Q: The target is a bacterial DUF5655 domain-containing protein: MSFQAYLDTIREKTGLGPDDFRRIAAERGLTQHADILAWAKGELGLGHGHANAIAAVLKQAATGGPSSDDDKLAAHFSGNKAAWRTAFDALAADVTAFGGDVEFAPAQSYINLNRGKKKFGIVQIGVERMDVGIKLKGYDPGERLEAAGSWNTMVTHRVRVTAGAQVDKELLGWLRAAYDAA

The starting design is a 68-residue minibinder: GEEELADMTEDDLLAEARALSDEALERRVNRYWEKVERGEIDLGPLSALFPAFLAALHEYMKRQAAAQ

Predicted starting complex, target first:
Amino acid sequence: MSFQAYLDTIREKTGLGPDDFRRIAAERGLTQHADILAWAKGELGLGHGHANAIAAVLKQAATGGPSSDDDKLAAHFSGNKAAWRTAFDALAADVTAFGGDVEFAPAQSYINLNRGKKKFGIVQIGVERMDVGIKLKGYDPGERLEAAGSWNTMVTHRVRVTAGAQVDKELLGWLRAAYDAA
Amino acid sequence: GEEELADMTEDDLLAEARALSDEALERRVNRYWEKVERGEIDLGPLSALFPAFLAALHEYMKRQAAAQ
């Protein structure tokens, strides 16, 4: 059954459409999935499938967060993580210089370092440190260039940056090697 | 692959959805919706396919509103 057919049935049964869902949810503070379903089932008399359709409409409306790469990137530095922005910018400037095919692609939990379509590293911003994941197949782990282990399966190694000064020639050298190998 | 989808940003997913024709976008929304109906995508907890569904649905709803 099409998604639109669910919305059409909801309108036939309740007189409500997507704008009404948003208005009522705002008025009643319906932000959690379970609260949305309870409202749709209890007050509107809808079945589970139609209640889920309302939940989907409300969840996609909330997809109005940051809409640009700059906004998505900025979100990684929210709150107590903001202190890492200067260190990240310094790293990014040097990595950008590796080549015109460098791309920073913010994901949900980390920032991808890509050469074209190929990932060569990641950056994860925490409160206490900046973790740099690096794709360096064949390199032996050491104290600073540690094995990624279970931390992230898309990279082979991790460097923990606990101060901005640690964005240095050694770290950039490993990132350069990963970029070249990508 | 699964890795690339898990790494895509919300903006990448929205841009992909914006590039679809009306017909392709509707088919995409309905394919995801069928997975929701079957319980393969849970709208409560986040899953690997959930952000892709929301991005497609967001663009679909935006086009429907513009056609009013």
């Amino acid at each position: 059954m099409s998604f639109q057919a669910y919305l059409d049935t909801i309108r036939e049964k309740t007189g409500l459409g997507p704008d009404d869902f948003r208005r009522i949810a705002a008025e009643r503070g319906l932000t959690q999935h379970a609260d949305i379903l309870a409202w749709a089932k209890g007050e509107l008399g809808l079945g589970h499938g139609h209640a889920n359709a309302i939940a989907a409409v409300l969840k996609q409306a909330a997809t109005g967060g940051p809409s640009s790469d700059d906004d998505k990137l900025a979100a990684h530095f929210s709150g107590n993580k903001a202190a890492w922005r200067t260190a990240f910018d310094a790293l990014a400037a040097d990595v950008t210089a590796f080549g015109g095919d460098v791309e920073f692609a913010p994901a949900q939990s980390y920032i991808n370092l890509n050469r074209g379509k190929k990932k060569f590293g990641i950056v994860q911003i925490g409160v206490e440190r900046m973790d740099v994941g690096i794709k360096l197949k064949g390199y032996d782990p050491g104290e600073r260039l540690e094995a990624a282990g279970s931390w992230n399966t898309m990279v082979t190694h991790r460097v923990r940056v606990t101060a901005g000064a640690q964005v240095d020639k050694e770290l950039l050298g490993w990132l350069r090697a990963a970029y070249d190998a990508a | 692959g699964e890795e690339e989808l898990a790494d895509m940003t919300e903006d990448d997913l929205l841009a992909e959805a914006r590039a679809l024709s009306d017909e392709a976008l509707e088919r995409r929304v309905n394919r995801y919706w069928e997975k929701v109906e079957r319980g393969e995508i849970d709208l409560g907890p986040l899953s690997a396919l959930f952000p892709a569904f929301l991005a497609a649905l967001h663009e679909y709803m935006k086009r429907q509103a513009a056609a009013q």

How does it sit on the target?

A: Mainly through its third and fourth helices. Binder W33 lies against target F3, Y6, N52 and A53, while binder L54, L57, H58 and M61 gather around target Q60. Between these helices, L43 reaches target H33, N52 and A56. All structures and outcomes here come from computational prediction, not measurement. Each trial modifies the best design so far, called the template.

Q: What does D7I do in the binder's first helix?

A: The predicted effect is neutral, so the template stays. Aspartate only grazes target K119 and M154, and isoleucine finds no lasting partner, so there seems little to lose or gain.

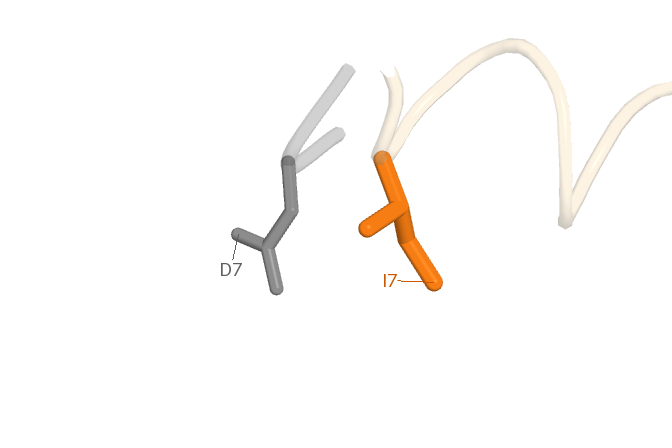
D7I, with the old side chain gray and the new one orange; target residues, blue in close-ups, are too distant to be drawn here. These views use one predicted model apiece and draw its polar contacts as dashes; the text counts only contacts that most of the models share.

Q: What about T9E, N30L and Y60S together?

A: The variant underperforms badly in silico. In the template, loop residue T9 brushes target A105, N30 hydrogen-bonds to the target's F3 backbone, and Y60 bonds to target Q4. Leucine's side chain cannot hydrogen-bond and serine has a much shorter reach than tyrosine, but the variant cannot be placed reliably, so the cause is uncertain.

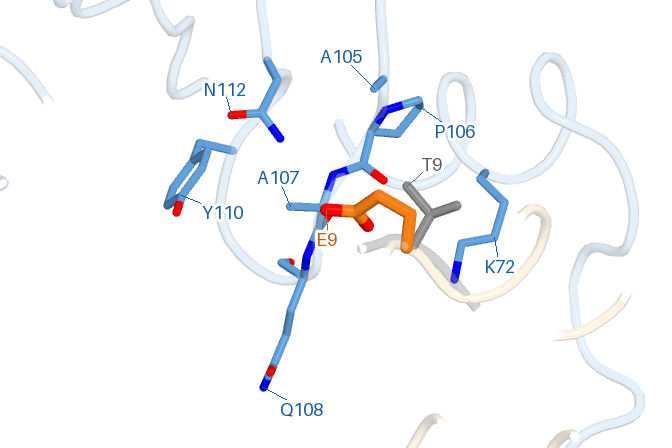
T9E overlaid on the template's pose, near target K72, A105 and Q108.

Q: And V36L, L43H and H58L?

A: Their predicted effect is strongly negative. V36 has no stable partner, but L43 rests on target H33, N52 and A56, and H58 hydrogen-bonds to target Q60. Making a packing residue polar and a bonding residue nonpolar could each hurt, though the new binding geometry is too uncertain to tell.

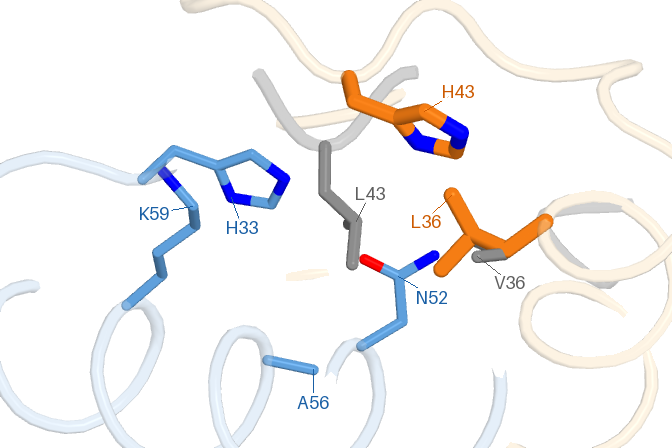
L43H and V36L overlaid on the template's pose, with target H33, N52, A56 and K59.

Q: How do E10P, W33Y and V36A fare?

A: They underperform by a wide margin in silico, and the binder shifts. Proline in the second helix gives up E10's salt bridge to target K72 and its contact with T63. Tyrosine keeps the tryptophan's neighbors and adds hydrogen bonds to the target backbone at G49 and A53, while position 36 stays unengaged. The lost glutamate or the smaller ring may be responsible.

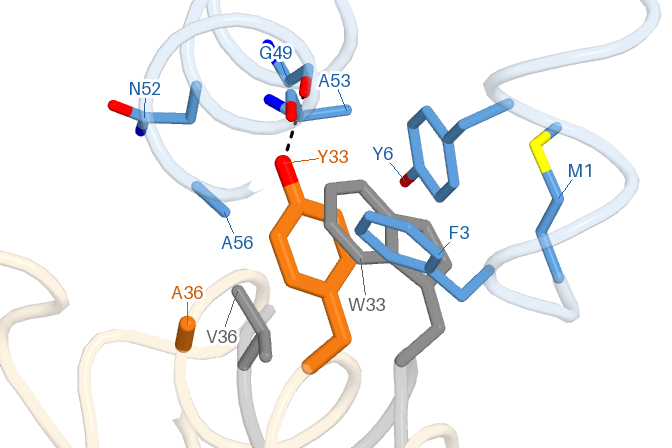
W33Y and V36A, with target F3, Y6, G49, N52 and A53.

Q: What happens with L46P, in the loop before the fourth helix?

A: It outperforms the template in silico and is carried forward. Neither residue holds a steady contact with the target, although binder E10 gains a hydrogen bond to the backbone of target G64. Local contacts do not explain the gain; proline's restricted backbone may hold the loop in a useful shape.

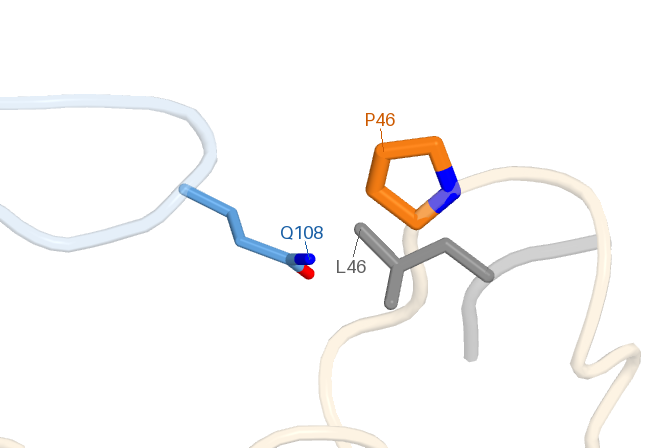
L46P, shown with target Q108.

Q: What comes of L14V, H58V and Q64L?

A: The predicted effect is large and negative. Binder L14 and H58 both touch target T63, and H58 hydrogen-bonds to Q60 and the T63 backbone. V14 loses contact, V58 merely rests against Q60, and the previously free position 64 meets target Q4. The binder moves and its E10 also leaves T63 and G64, suggesting that the hold on this target loop matters.

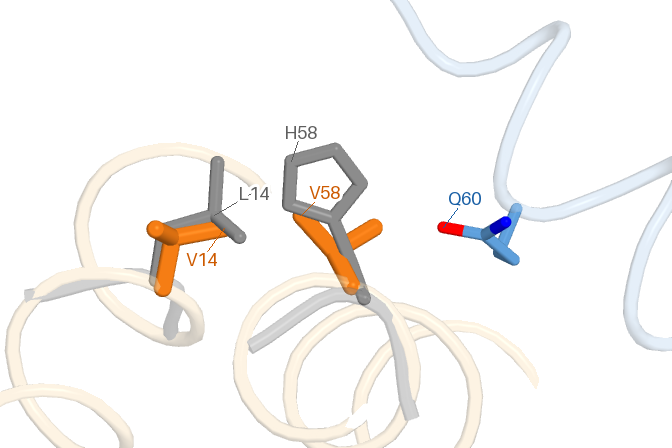
H58V and L14V, shown with target Q60.

Q: And E10Q, L43E and M61Y?

A: This set underperforms in silico. Neutral Q10 loses the salt bridge to target K72, while E43 trades packing against target N52 and A56 for a salt bridge to K59. Y61 touches target F3 and Q60 but abandons methionine's nonpolar partners L7, P18 and V57. The binder shifts and its first helix gains hydrogen bonds, which apparently do not repay the losses.

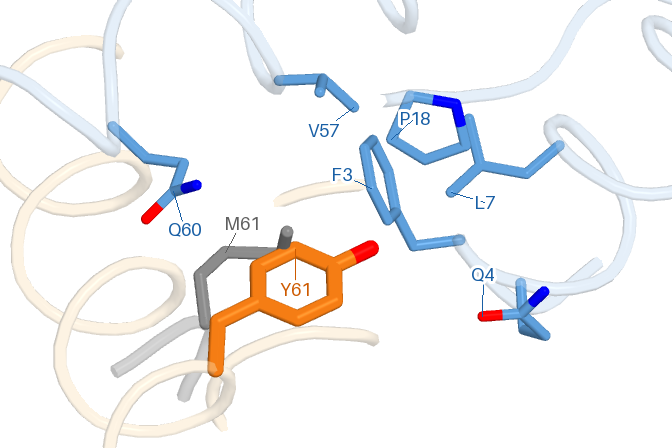
M61Y, with target F3, L7, P18, V57 and Q60.

Q: What does E10L do alone?

A: Its predicted effect is negative. Leucine still touches target T63, but cannot reproduce the salt bridge to K72 or the bond to the G64 backbone, and the binder repositions. This single substitution suggests that glutamate's charged tip supplies something packing alone does not.

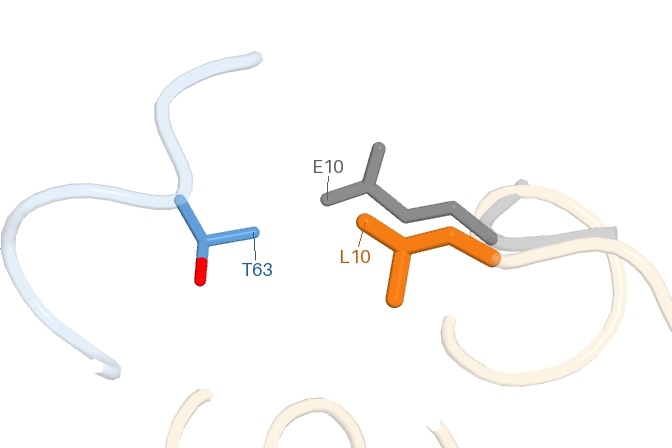
E10L beside target T63.

Q: How about N30L, E37M and L54Q?

A: In silico, they underperform severely. L30 stays against target S2 but loses the bond to the F3 backbone. M37 touches target Y6 and G49 without glutamate's bond to Y6. Q54 replaces packing along target K59 and Q60 with hydrogen bonds to the K59 backbone and T63. Placing a polar group where leucine fitted may be costly, but the blame cannot be divided.

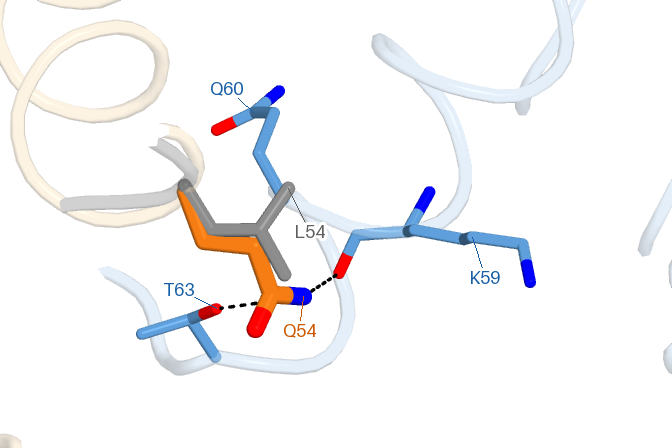
L54Q, with target K59, Q60 and T63.

Q: What if H58S is the only substitution?

A: The predicted effect is negative. Serine remains against target Q60 but loses histidine's hydrogen bonds to Q60 and T63. Binder E10 also leaves target T63 and G64 for A107. Polarity alone seems insufficient here; histidine probably provides the necessary reach.

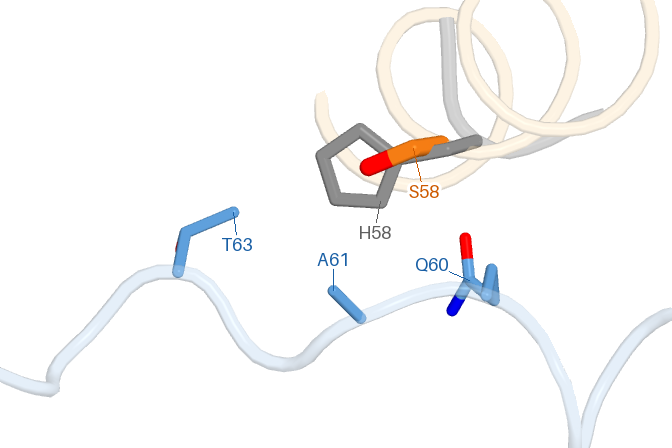
H58S, with target Q60, A61 and T63.

Q: What does P51D do in the fourth helix?

A: The predicted effect is positive, making this the new template. Proline has no regular partner, whereas aspartate lies against Y110 in a target loop and hydrogen-bonds to it. Binder E2, A6 and P46 gain contacts with target T153, M154 and Q124 respectively, though E10 loses its G64 bond. A carboxylate suits a tyrosine hydroxyl, and removing proline may also ease the helix.

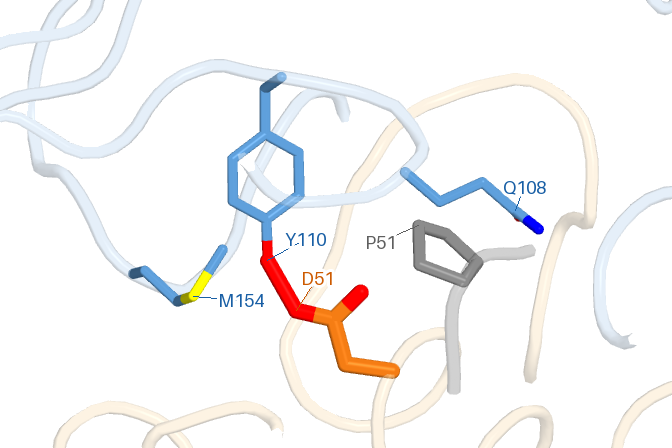
P51D, with target Q108, Y110 and M154.

Q: And A6E, P46Q and A65R?

A: They match the template in silico and are not kept. Position 6 exchanges target K119 and M154 for a salt bridge to K135, while binder D7 loses its own bridge to that lysine. Q46 keeps target Y110 but swaps Q124 and N152 for T153 and M154. R65 brings a positive charge near target R22. Gains and losses plausibly cancel.

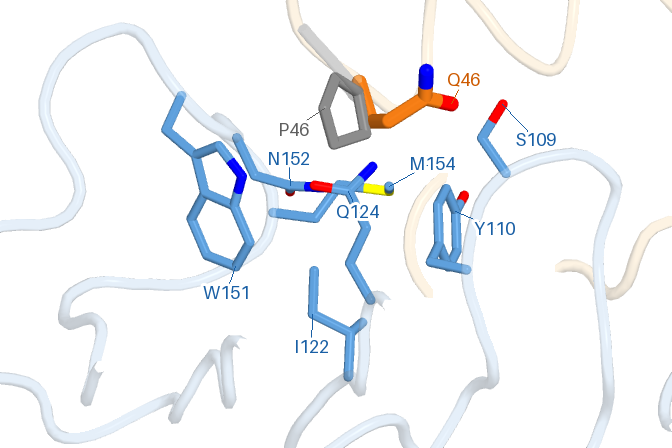
P46Q, with target Y110, Q124, N152 and M154.

Q: What follows from D12E, E37V and F50K?

A: The variant outperforms the template in silico, so all three are carried forward. Position 12 stays off the interface. V37 still touches target Y6, without the hydrogen bond. F50 lies against target K59, whereas K50 hydrogen-bonds to target S109 despite the nearby positive charge of K59. These mixed changes do not clearly explain the gain.

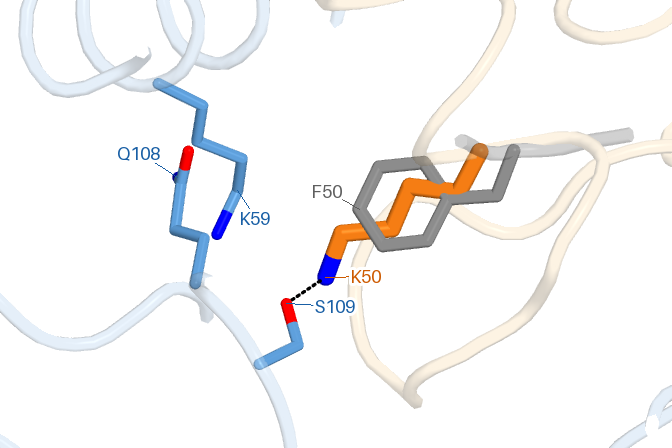
F50K, with target K59, Q108 and S109.

Q: How does D7Q compare?

A: It is about level in silico, leaving the template unchanged. D7 now has a salt bridge to target K135, which glutamine loses. The binder shifts, and its A6 leaves target K119 and M154, so these first-helix contacts appear dispensable.

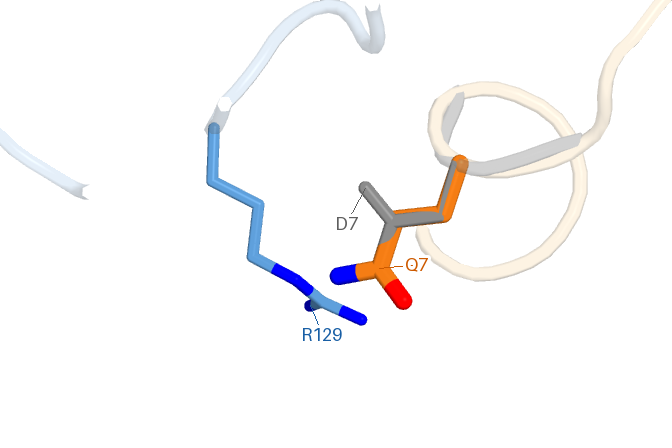
D7Q, shown with target R129.

Q: And K50G?

A: The predicted effect is neutral, and K50 stays. Glycine removes both the bond to target S109 and the possible repulsion from K59, while the binder backbone at L43 and G44 gains bonds to K59. Lysine therefore seems inessential here.

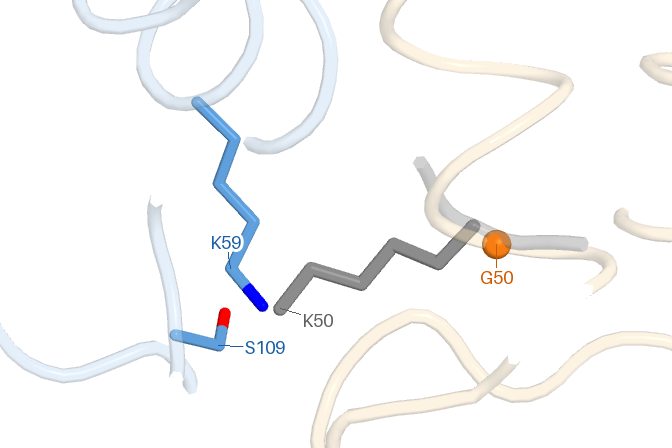
K50G, with target K59 and S109.

Q: What about W33L, V36Q and P45W?

A: Together they underperform in silico. L33 touches target S2, F3 and Y6 but no longer spans to N52 and A53. Q36 makes fuller contact with target N52, while W45 only skims target W151, against which proline sits well. Losing the broad ring at 33 is a plausible cause, though this trial does not isolate it.

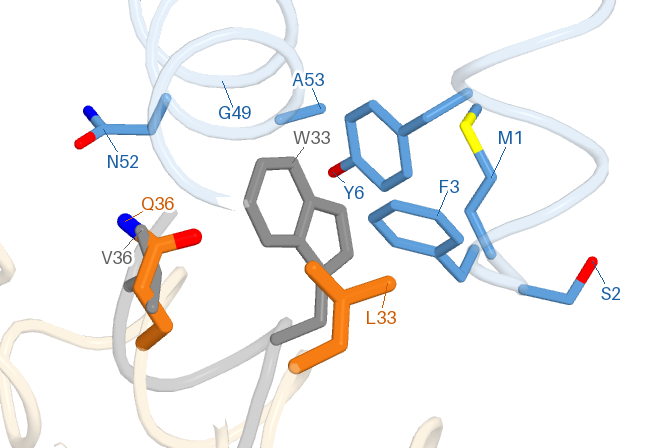
W33L and V36Q, with target S2, F3, Y6, N52 and A53.

Q: How do L14F, S47E and M61F turn out?

A: Their predicted effect is strongly negative. Both rings add neighbors: F14 reaches target G65 and P66, and F61 target F3 and L7. E47 loses serine's glancing contact with target N152 and M154. Meanwhile, binder E10 and H58 stop packing against target T63, and H58 loses a bond to Q60. The added bulk may displace more useful interactions.

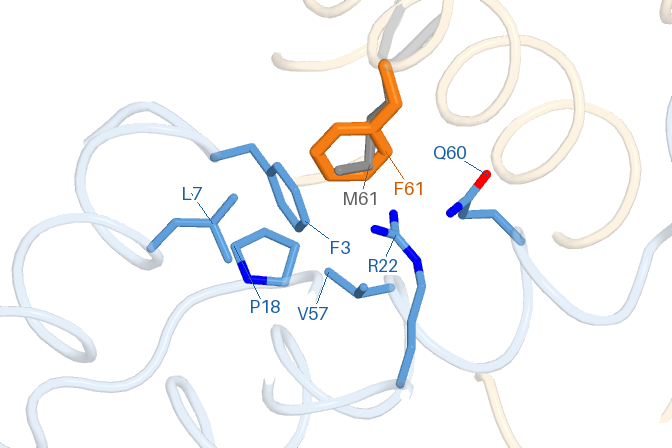
M61F, with target F3, L7, P18, V57 and Q60.

Q: What does L54I do?

A: It makes no appreciable difference in silico and is not adopted. Isoleucine retains leucine's contacts with target K59 and Q60 and adds A56, consistent with a site that accepts either aliphatic shape.

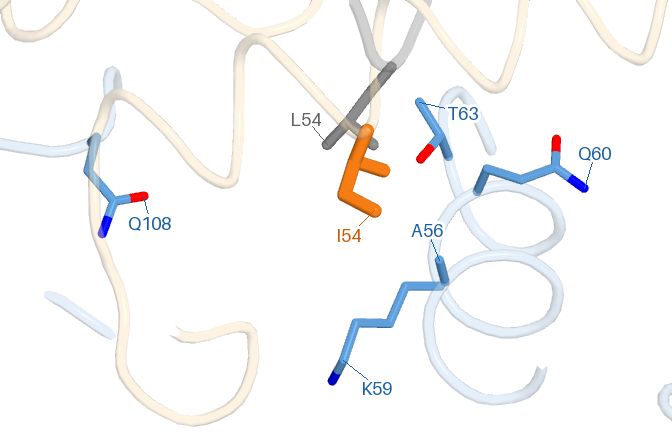
L54I, with target A56, K59 and Q60.

Q: Which design is best overall?

A: The one carrying D12E, E37V, L46P, F50K and P51D, which far outperforms the start in silico and has a confidently predicted interface: GEEELADMTEDELLAEARALSDEALERRVNRYWEKVVRGEIDLGPPSALKDAFLAALHEYMKRQAAAQ

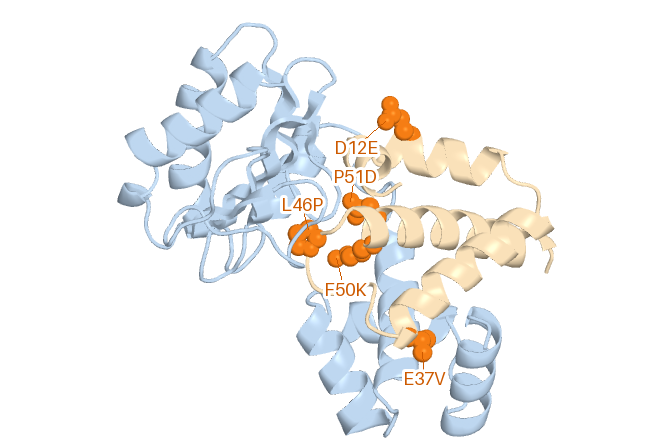
The final complex, with the target pale blue, the binder pale orange and side chains that differ from the start as orange spheres.

Q: What does this target want from a binder?

A: The predictions favor nonpolar packing across its helices: a broad aromatic at binder position 33 against target F3, Y6, N52 and A53, leucine at 43, leucine or isoleucine at 54, and flexible methionine at 61 beside target P18 and V57. Much of that evidence comes from combined substitutions. Binder F53 and L57 complete the surface but are untested.

Around it, they favor specific polar partners: histidine at 58 for target Q60 and T63, glutamate at 10 near T63, aspartate at 51 for Y110, and possibly asparagine at 30 for the F3 backbone. Proline suits binder position 46, while 7 and 50 are tolerant.

They disfavor replacing binder H58 or E10 with side chains that lose their bonds, and probably making 43 or 54 polar, shrinking 33, or adding rings at 14 and 61. Extra contacts do not assure better predicted binding, especially when the hold on target Q60 and T63 loosens.